Scientist: The target is a PTS EIIA type-4 domain-containing protein from Coriobacteriales.

Target sequence: MNILLVSHGKLCEGVLDAYKMLFADAPNVSALSLTNDGVEDFRVRLDERLAALDGQGPILVMADLLGGTPYNEVYARLLEDPSRLRLVCGLNLPMLIEAGVMASATDDIDAVVQTAVSAGASGVCGAELPQEDGPEEEEDLF

Starting minibinder: SMSKEEKKEAFREQLKLVRKVRNHGIPKMADRIALYLVDHYAGDDQQLRRELKQAYREDVAAQ

Predicted complex (target, then binder):
Amino acid sequence: MNILLVSHGKLCEGVLDAYKMLFADAPNVSALSLTNDGVEDFRVRLDERLAALDGQGPILVMADLLGGTPYNEVYARLLEDPSRLRLVCGLNLPMLIEAGVMASATDDIDAVVQTAVSAGASGVCGAELPQEDGPEEEEDLF
Amino acid sequence: SMSKEEKKEAFREQLKLVRKVRNHGIPKMADRIALYLVDHYAGDDQQLRRELKQAYREDVAAQ
């Protein structure tokens, strides 16, 4: 399974760089930035990248923002051939880490999508302020 | 399709990636990933699920 990160500017390149601090050998994860060269340049590069990944298993695309140009261009390709790829948005490092490990374990792309959405949402939190009593109770997973 | 032993071996191989997450000081994320992997390989097999969870606990203890 291949993961393609897309974003306004170099955001996706930065997330990939951080991911590679944990997993230095990650040839199945790549990035494609929307630059000041505009939407038409992005479309051409997107189509070239998707064609290069074709036939190498499922493609999961992670975009920065719902309704942004990177998201919308990928969504148009999803609608043309829903068997080719899946798309998630709200790209962050927790999303990529947890989904990236699952992508190495399975070709079930819908399961990896569920992992990505859950991880991305769970990775966003505020720092807890100190309190006298009432520690957060967590379910023991192990 | 994979046998139970093949699933156990694949799970242990994936624990190498989970260790990297834990070694970077993110133990709650490592536990979440381990649970995803347990669910993936074991499915509805409750005995295999218990065995994979035990394997993860042993892996954590051995670090």
């Amino acid at each position: 399974m291949n993961i393609l990160l897309v974003s306004h500017g170099k955001l996706c390149e930065g997330v990939l760089d951080a991911y590679k601090m944990l997993f230095a050998d990650a040839p199945n994860v790549s990035a494609l930035s929307l630059t000041n060269d505009g939407v038409e340049d992005f479309r051409v590069r997107l189509d070239e990248r998707l064609a290069a990944l074709d036939g190498q298993g499922p493609i999961l695309v992670m975009a920065d923002l719902l309704g942004g140009t990177p998201y919308n261009e990928v969504y148009a390709r999803l609608l043309e051939d829903p068997s080719r790829l899946r798309l998630v948005c709200g790209l962050n490092l927790p999303m990529l880490i947890e989904a990236g490990v699952m992508a190495s374990a399975t070709d079930d792309i819908d399961a990896v999508v569920q992992t990505a959405v859950s991880a991305g949402a769970s990775g966003v939190c505020g720092a807890e302020l100190p309190q006298e009593d009432g520690p957060e109770e967590e379910e023991d997973l192990f | 399709s994979m046998s139970k032993e093949e699933k156990k071996e694949a799970f242990r191989e994936q624990l190498k990636l989970v260790r990297k997450v834990r070694n970077h000081g993110i133990p709650k994320m490592a536990d979440r990933i381990a649970l995803y992997l347990v669910d993936h390989y074991a499915g509805d097999d409750q005995q295999l699920r218990r065995e994979l969870k035990q394997a993860y606990r042993e892996d954590v203890a051995a670090q």

How does the binder sit?

Colleague: Its first two helices meet a largely helical patch. Binder L17, M29, I33 and L37 cover hydrophobic target residues including F23, I97, V101 and M102, while binder R32 and Y36 engage target E98. The binder's second and third helices also touch the target's terminal F142. All structures and binding effects here are computed, not measured.

Scientist: What happens when the binder takes D31->N, R32->L and R57->E?

Colleague: D31 and R57 touch target F142, while R32 forms a salt bridge with target E98 and a hydrogen bond with target S118. The mutant comes out far behind in the prediction and has no reliable placement. Losing the salt bridge may be responsible, though the mutations aren't separated.

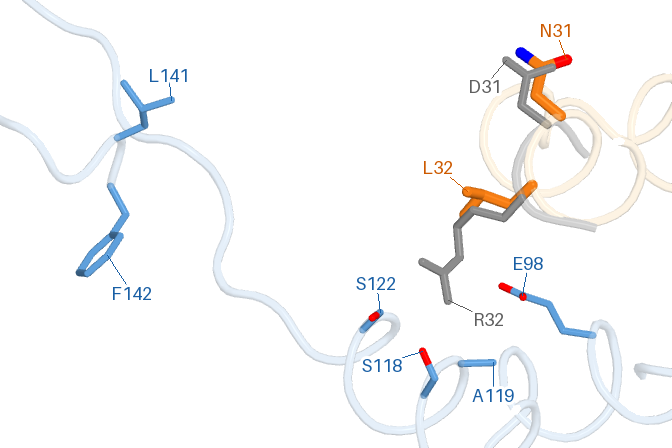
R32->L and D31->N near target E98, S118 and F142, with old side chains gray, new ones orange and target residues blue. Only one of the repeated predictions is pictured each time, with dashes for its possible hydrogen bonds; the discussion ignores those that don't recur across predictions.

Scientist: And H40->N?

Colleague: H40 rests against target M102 and T106 and hydrogen-bonds to the target's A105 backbone. The mutation is predicted to be tolerated, without a gain, so it isn't kept. Asparagine loses T106 but retains the other contacts, which apparently suffice.

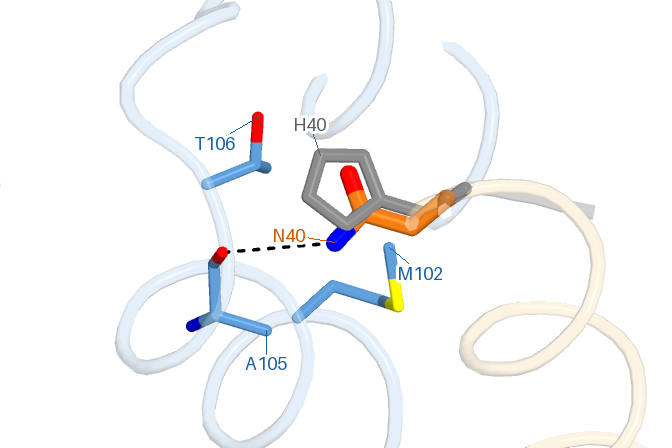
H40->N beside target M102, A105 and T106.

Scientist: What about L17->F, V21->T and R32->W?

Colleague: L17 lies against target F23 and V101, V21 grazes target L22, F23 and I97, and R32 pairs with target E98. The predicted effect is strongly negative, and the binding mode becomes uncertain. Tryptophan cannot replace arginine's charge, and the added rings may crowd the interface.

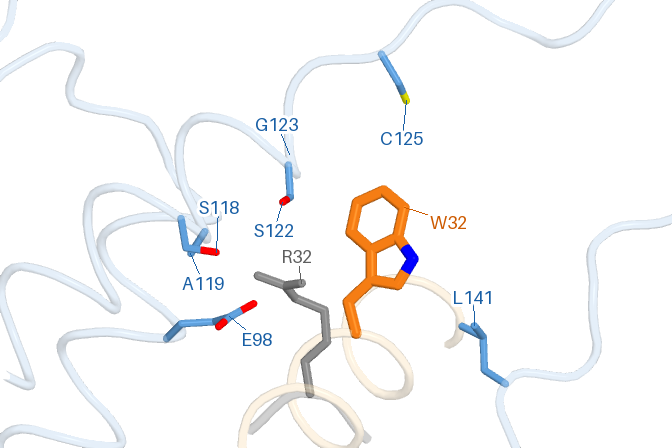
R32->W near target E98, S118 and S122.

Scientist: What does L37->A do?

Colleague: L37 sits against target M102. With alanine, the modelled interface deteriorates. The short side chain makes no steady contact, and binder R32 and Y36 lose their hydrogen bonds to target S118 and E98. Binder Q14 trades packing on target A105 for a bond to the target's V101 backbone. Leucine's bulk probably keeps its neighbors aligned.

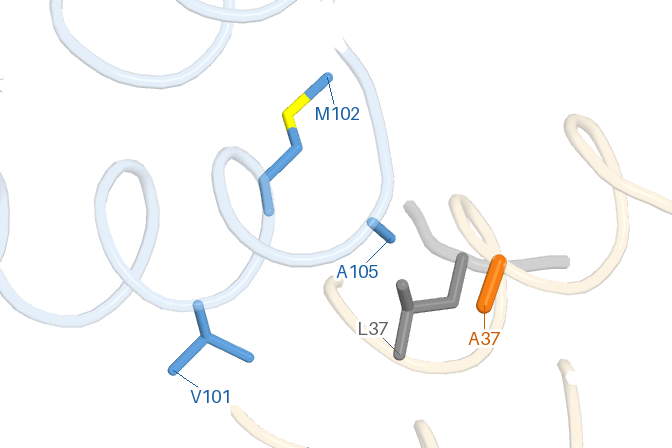
L37->A beside target V101, M102 and A105.

Scientist: How about I26->S, R32->K and K53->H?

Colleague: I26, in a loop, brushes target L22, R32 holds target E98 and S118, and K53 touches target F142. This combination is computed to be unfavorable, with no trustworthy pose. Lysine keeps the charge, so arginine's reach and branched tip may matter, but either other mutation could contribute.

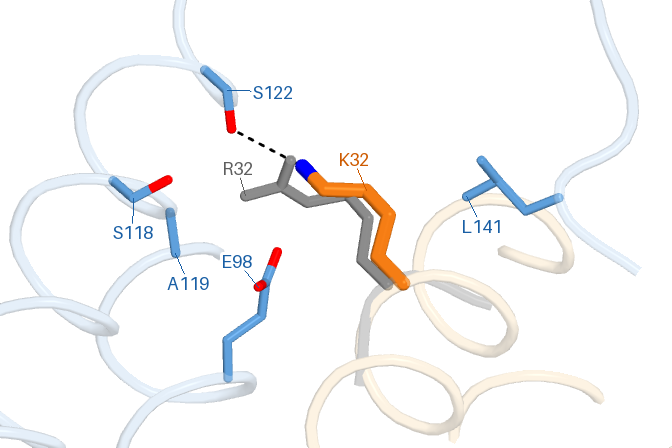
R32->K near target E98 and S118.

Scientist: And L35->K?

Colleague: L35 contacts L141 and F142 in the target's tail. The predicted effect is neutral, so the starting design remains the current lead. Lysine keeps only F142, which gains binder V38 as a partner and loses binder D31. These tail contacts seem adaptable.

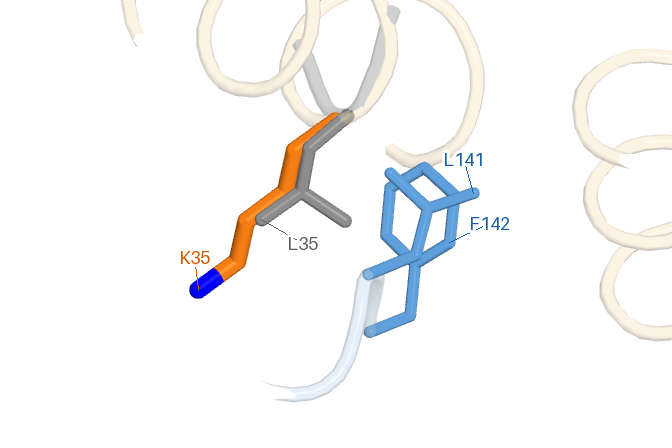
L35->K beside target L141 and F142.

Scientist: What comes of Q14->M, I26->L and H40->N?

Colleague: Q14 hydrogen-bonds to the side chain and backbone of target S104 and touches target A105. I26 skims target L22, and H40 meets target M102, A105 and T106. The mutant comes out ahead in the prediction and becomes the current lead, with all three mutations.

M14 lies across target V101, S104 and A105, L26 still only skims target L22, and N40 touches target M102. Binder R32 loses its bond to target S118. Methionine plausibly suits this mostly nonpolar spot, and H40->N alone is neutral, but nothing isolates the cause.

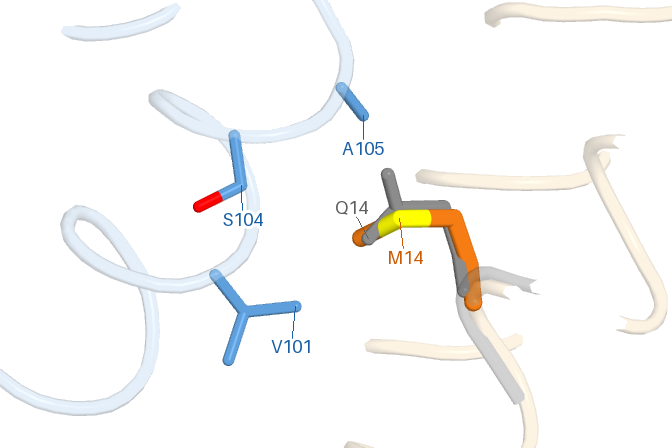
Q14->M beside target V101, S104 and A105.

Scientist: What about Y36->R?

Colleague: Y36 hydrogen-bonds to target E98 and leans on it and on target M102 and T115. Arginine is predicted to be advantageous and is carried forward. It keeps M102 and T115, forms a salt bridge with E98 and hydrogen-bonds to target S118. Its long stem likely stands in for the ring while its tip complements the acid.

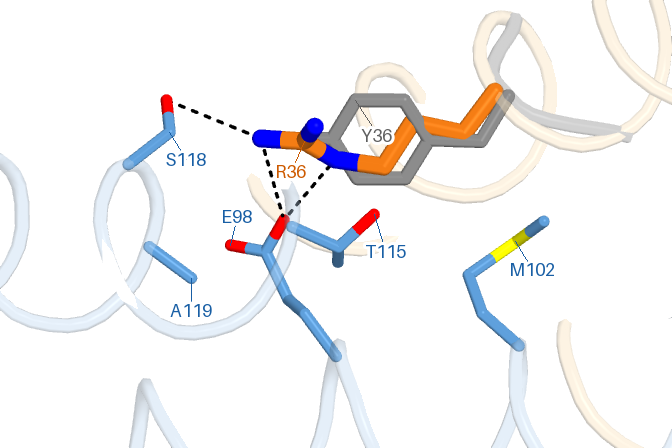
Y36->R among target E98, M102, T115 and S118.

Scientist: And V21->Y, M29->Y and R32->L together?

Colleague: V21 lightly meets target L22, F23 and I97, M29 nestles against target P94, I97 and E98, and R32 pairs with that same E98. The modelled interface deteriorates sharply, leaving no dependable arrangement. Crowding by the tyrosines and the missing charge are both plausible causes.

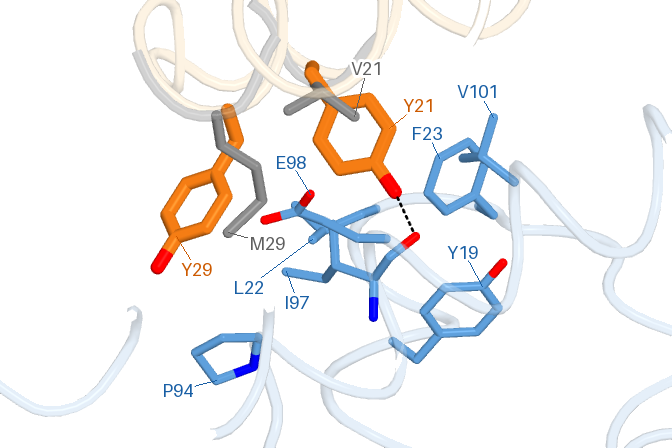
V21->Y and M29->Y near target L22, F23, P94 and I97.

Scientist: How do M14->S, K20->M and L26->Q fare?

Colleague: M14 covers target V101, S104 and A105, K20 rests on target F23, and L26 hardly reaches target L22. The set is predicted to be severely damaging, and the binder's position is unresolved. Serine may be too small to replace methionine's packing, though its share is unknown.

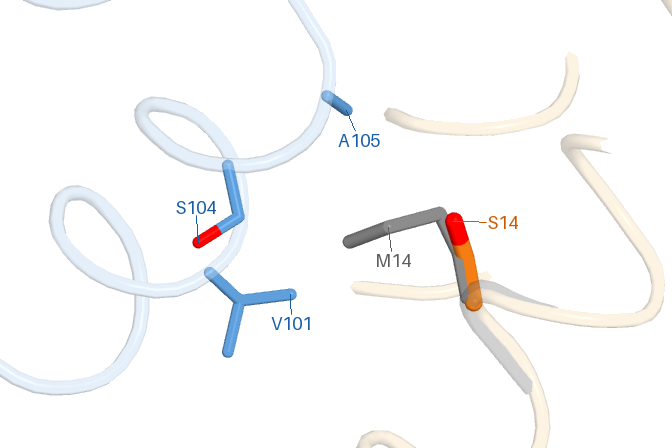
M14->S, overlaid on the current lead's pose, near target V101, S104 and A105.

Scientist: What does V21->W do alone?

Colleague: V21 makes only glancing contact with target L22, F23 and I97. Tryptophan is computed to be highly unfavorable, with no convincing fit. A light contact need not mean spare room, and the double ring is probably too large.

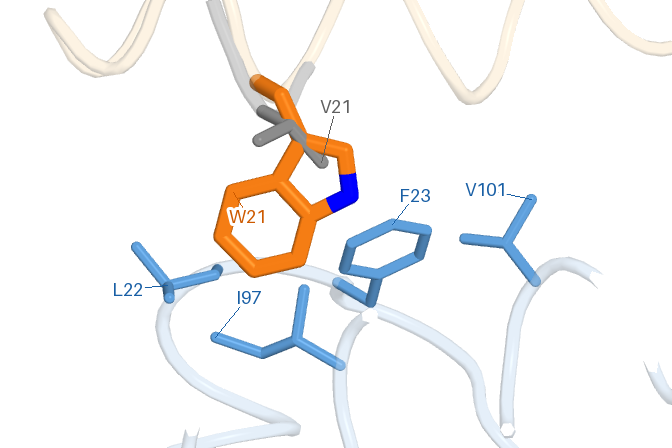
V21->W near target L22, F23, I97 and V101.

Scientist: And R36->H?

Colleague: R36 bonds to target E98 and S118 while lying along target M102 and T115. Histidine comes out behind in the prediction. It keeps the packing but loses both polar links, which suggests that length and positive charge count here.

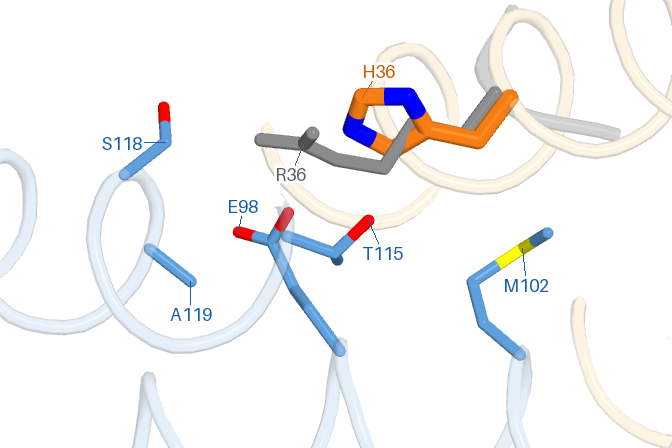
R36->H among target E98, M102, T115 and S118.

Scientist: What about V21->I?

Colleague: Valine just reaches target L22, F23 and I97. Isoleucine comes out level in the prediction, so valine stays. I21 settles against F23 and I97, so an extra carbon seems to fit, but the contacts don't explain why it brings no gain.

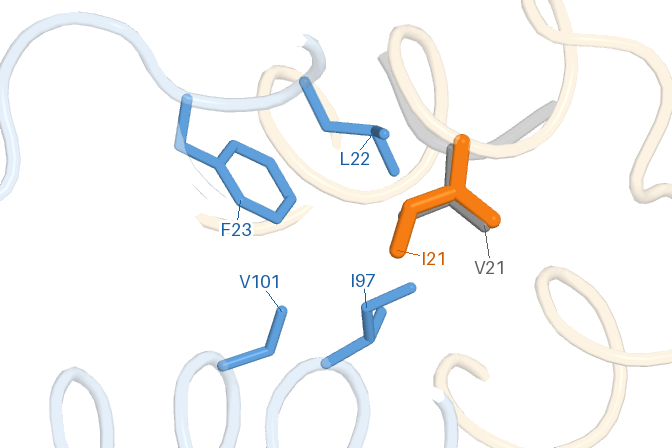
V21->I near target L22, F23, I97 and V101.

Scientist: What happens with R36->M, L37->F and N40->I?

Colleague: R36 engages target E98, M102, T115 and S118, and L37 touches target M102. In the current lead, N40 hydrogen-bonds to the target's A105 backbone. The predicted effect is strongly negative. M36 and I40 touch only target M102, F37 shifts to target V101 and A105, and binder M14 loses its contacts. The polar links are gone, and phenylalanine may also displace M14.

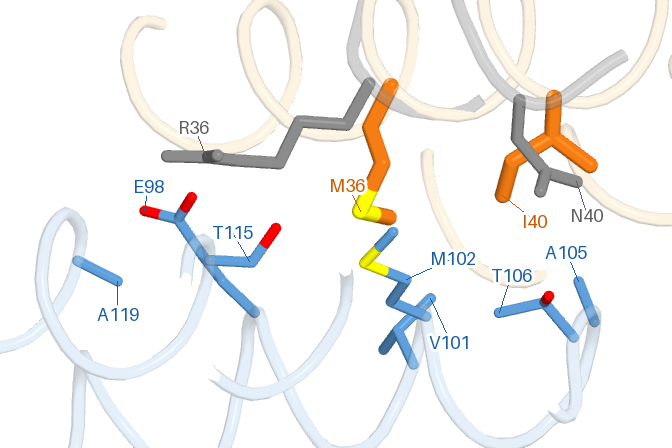
R36->M and N40->I near target E98, M102, A105 and T115.

Scientist: And the reversal N40->H?

Colleague: N40 bonds to the target's A105 backbone. Histidine is computed to be neutral, so asparagine stays. H40 keeps that bond and adds packing on target A105 and T106. As in the opposite swap, either polar residue appears adequate.

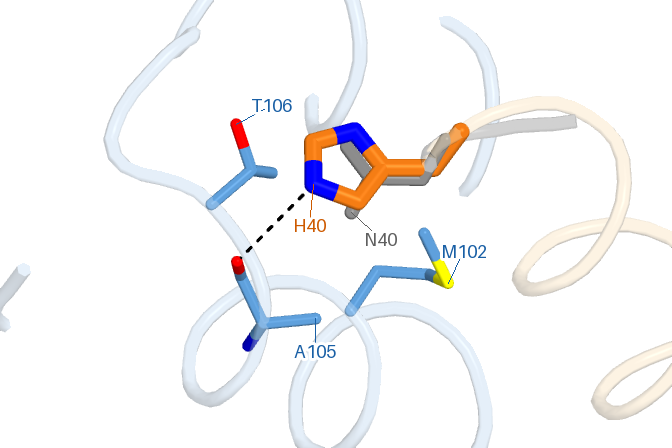
N40->H beside target M102, A105 and T106.

Scientist: What does L17->K do?

Colleague: L17 lies against target F23 and V101. With lysine the modelled interface improves, and this mutant becomes the current lead. K17 touches the same pair, presumably through its carbon chain, and forms no salt bridge. Positive charge may suit this acidic target, but the contacts don't explain the gain.

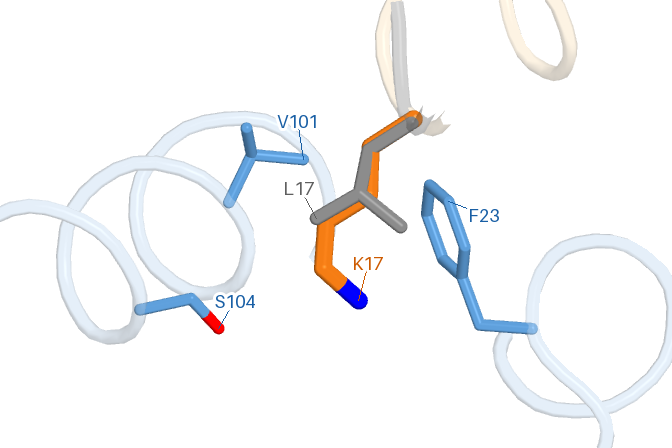
L17->K beside target F23, V101 and S104.

Scientist: Which design is best overall?

Colleague: The one carrying Q14->M, L17->K, I26->L, Y36->R and H40->N. It comes out far ahead of the start in the prediction, with a confidently modelled interface.

Its sequence: SMSKEEKKEAFREMLKKVRKVRNHGLPKMADRIALRLVDNYAGDDQQLRRELKQAYREDVAAQ

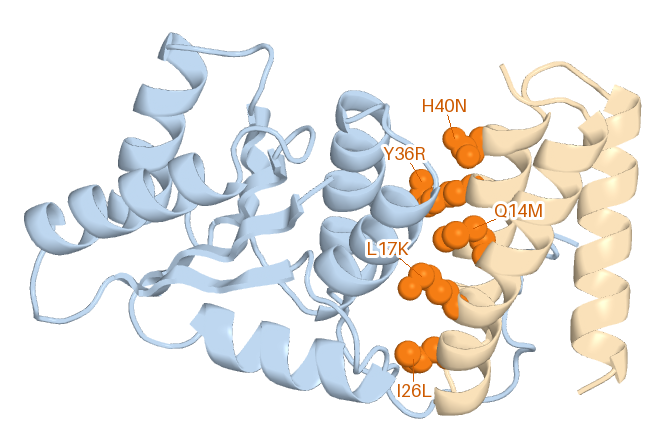
The whole final complex, with the target pale blue, the binder pale orange and side chains that differ from the start as orange spheres.

Scientist: So what does this target want from a binder?

Colleague: The predictions favor arginines at binder positions 32 and 36, both pairing with target E98. The evidence is direct for 36 and indirect for 32, which never changes alone. Around them, they favor nonpolar packing: binder L37 on target M102, and probably binder M14, M29 and I33 along the target helix from P94 to A105. Near target F23, they prefer lysine to leucine at binder position 17 and accept valine or isoleucine at 21. Binder position 40 takes asparagine or histidine, either able to bond to the target's A105 backbone. The target's tail seems dispensable, being absent from the final interface.

The predictions argue against large aromatics at binder position 21, shortening L37 to alanine, and combinations that replace R32 or make positions 36 and 40 hydrophobic.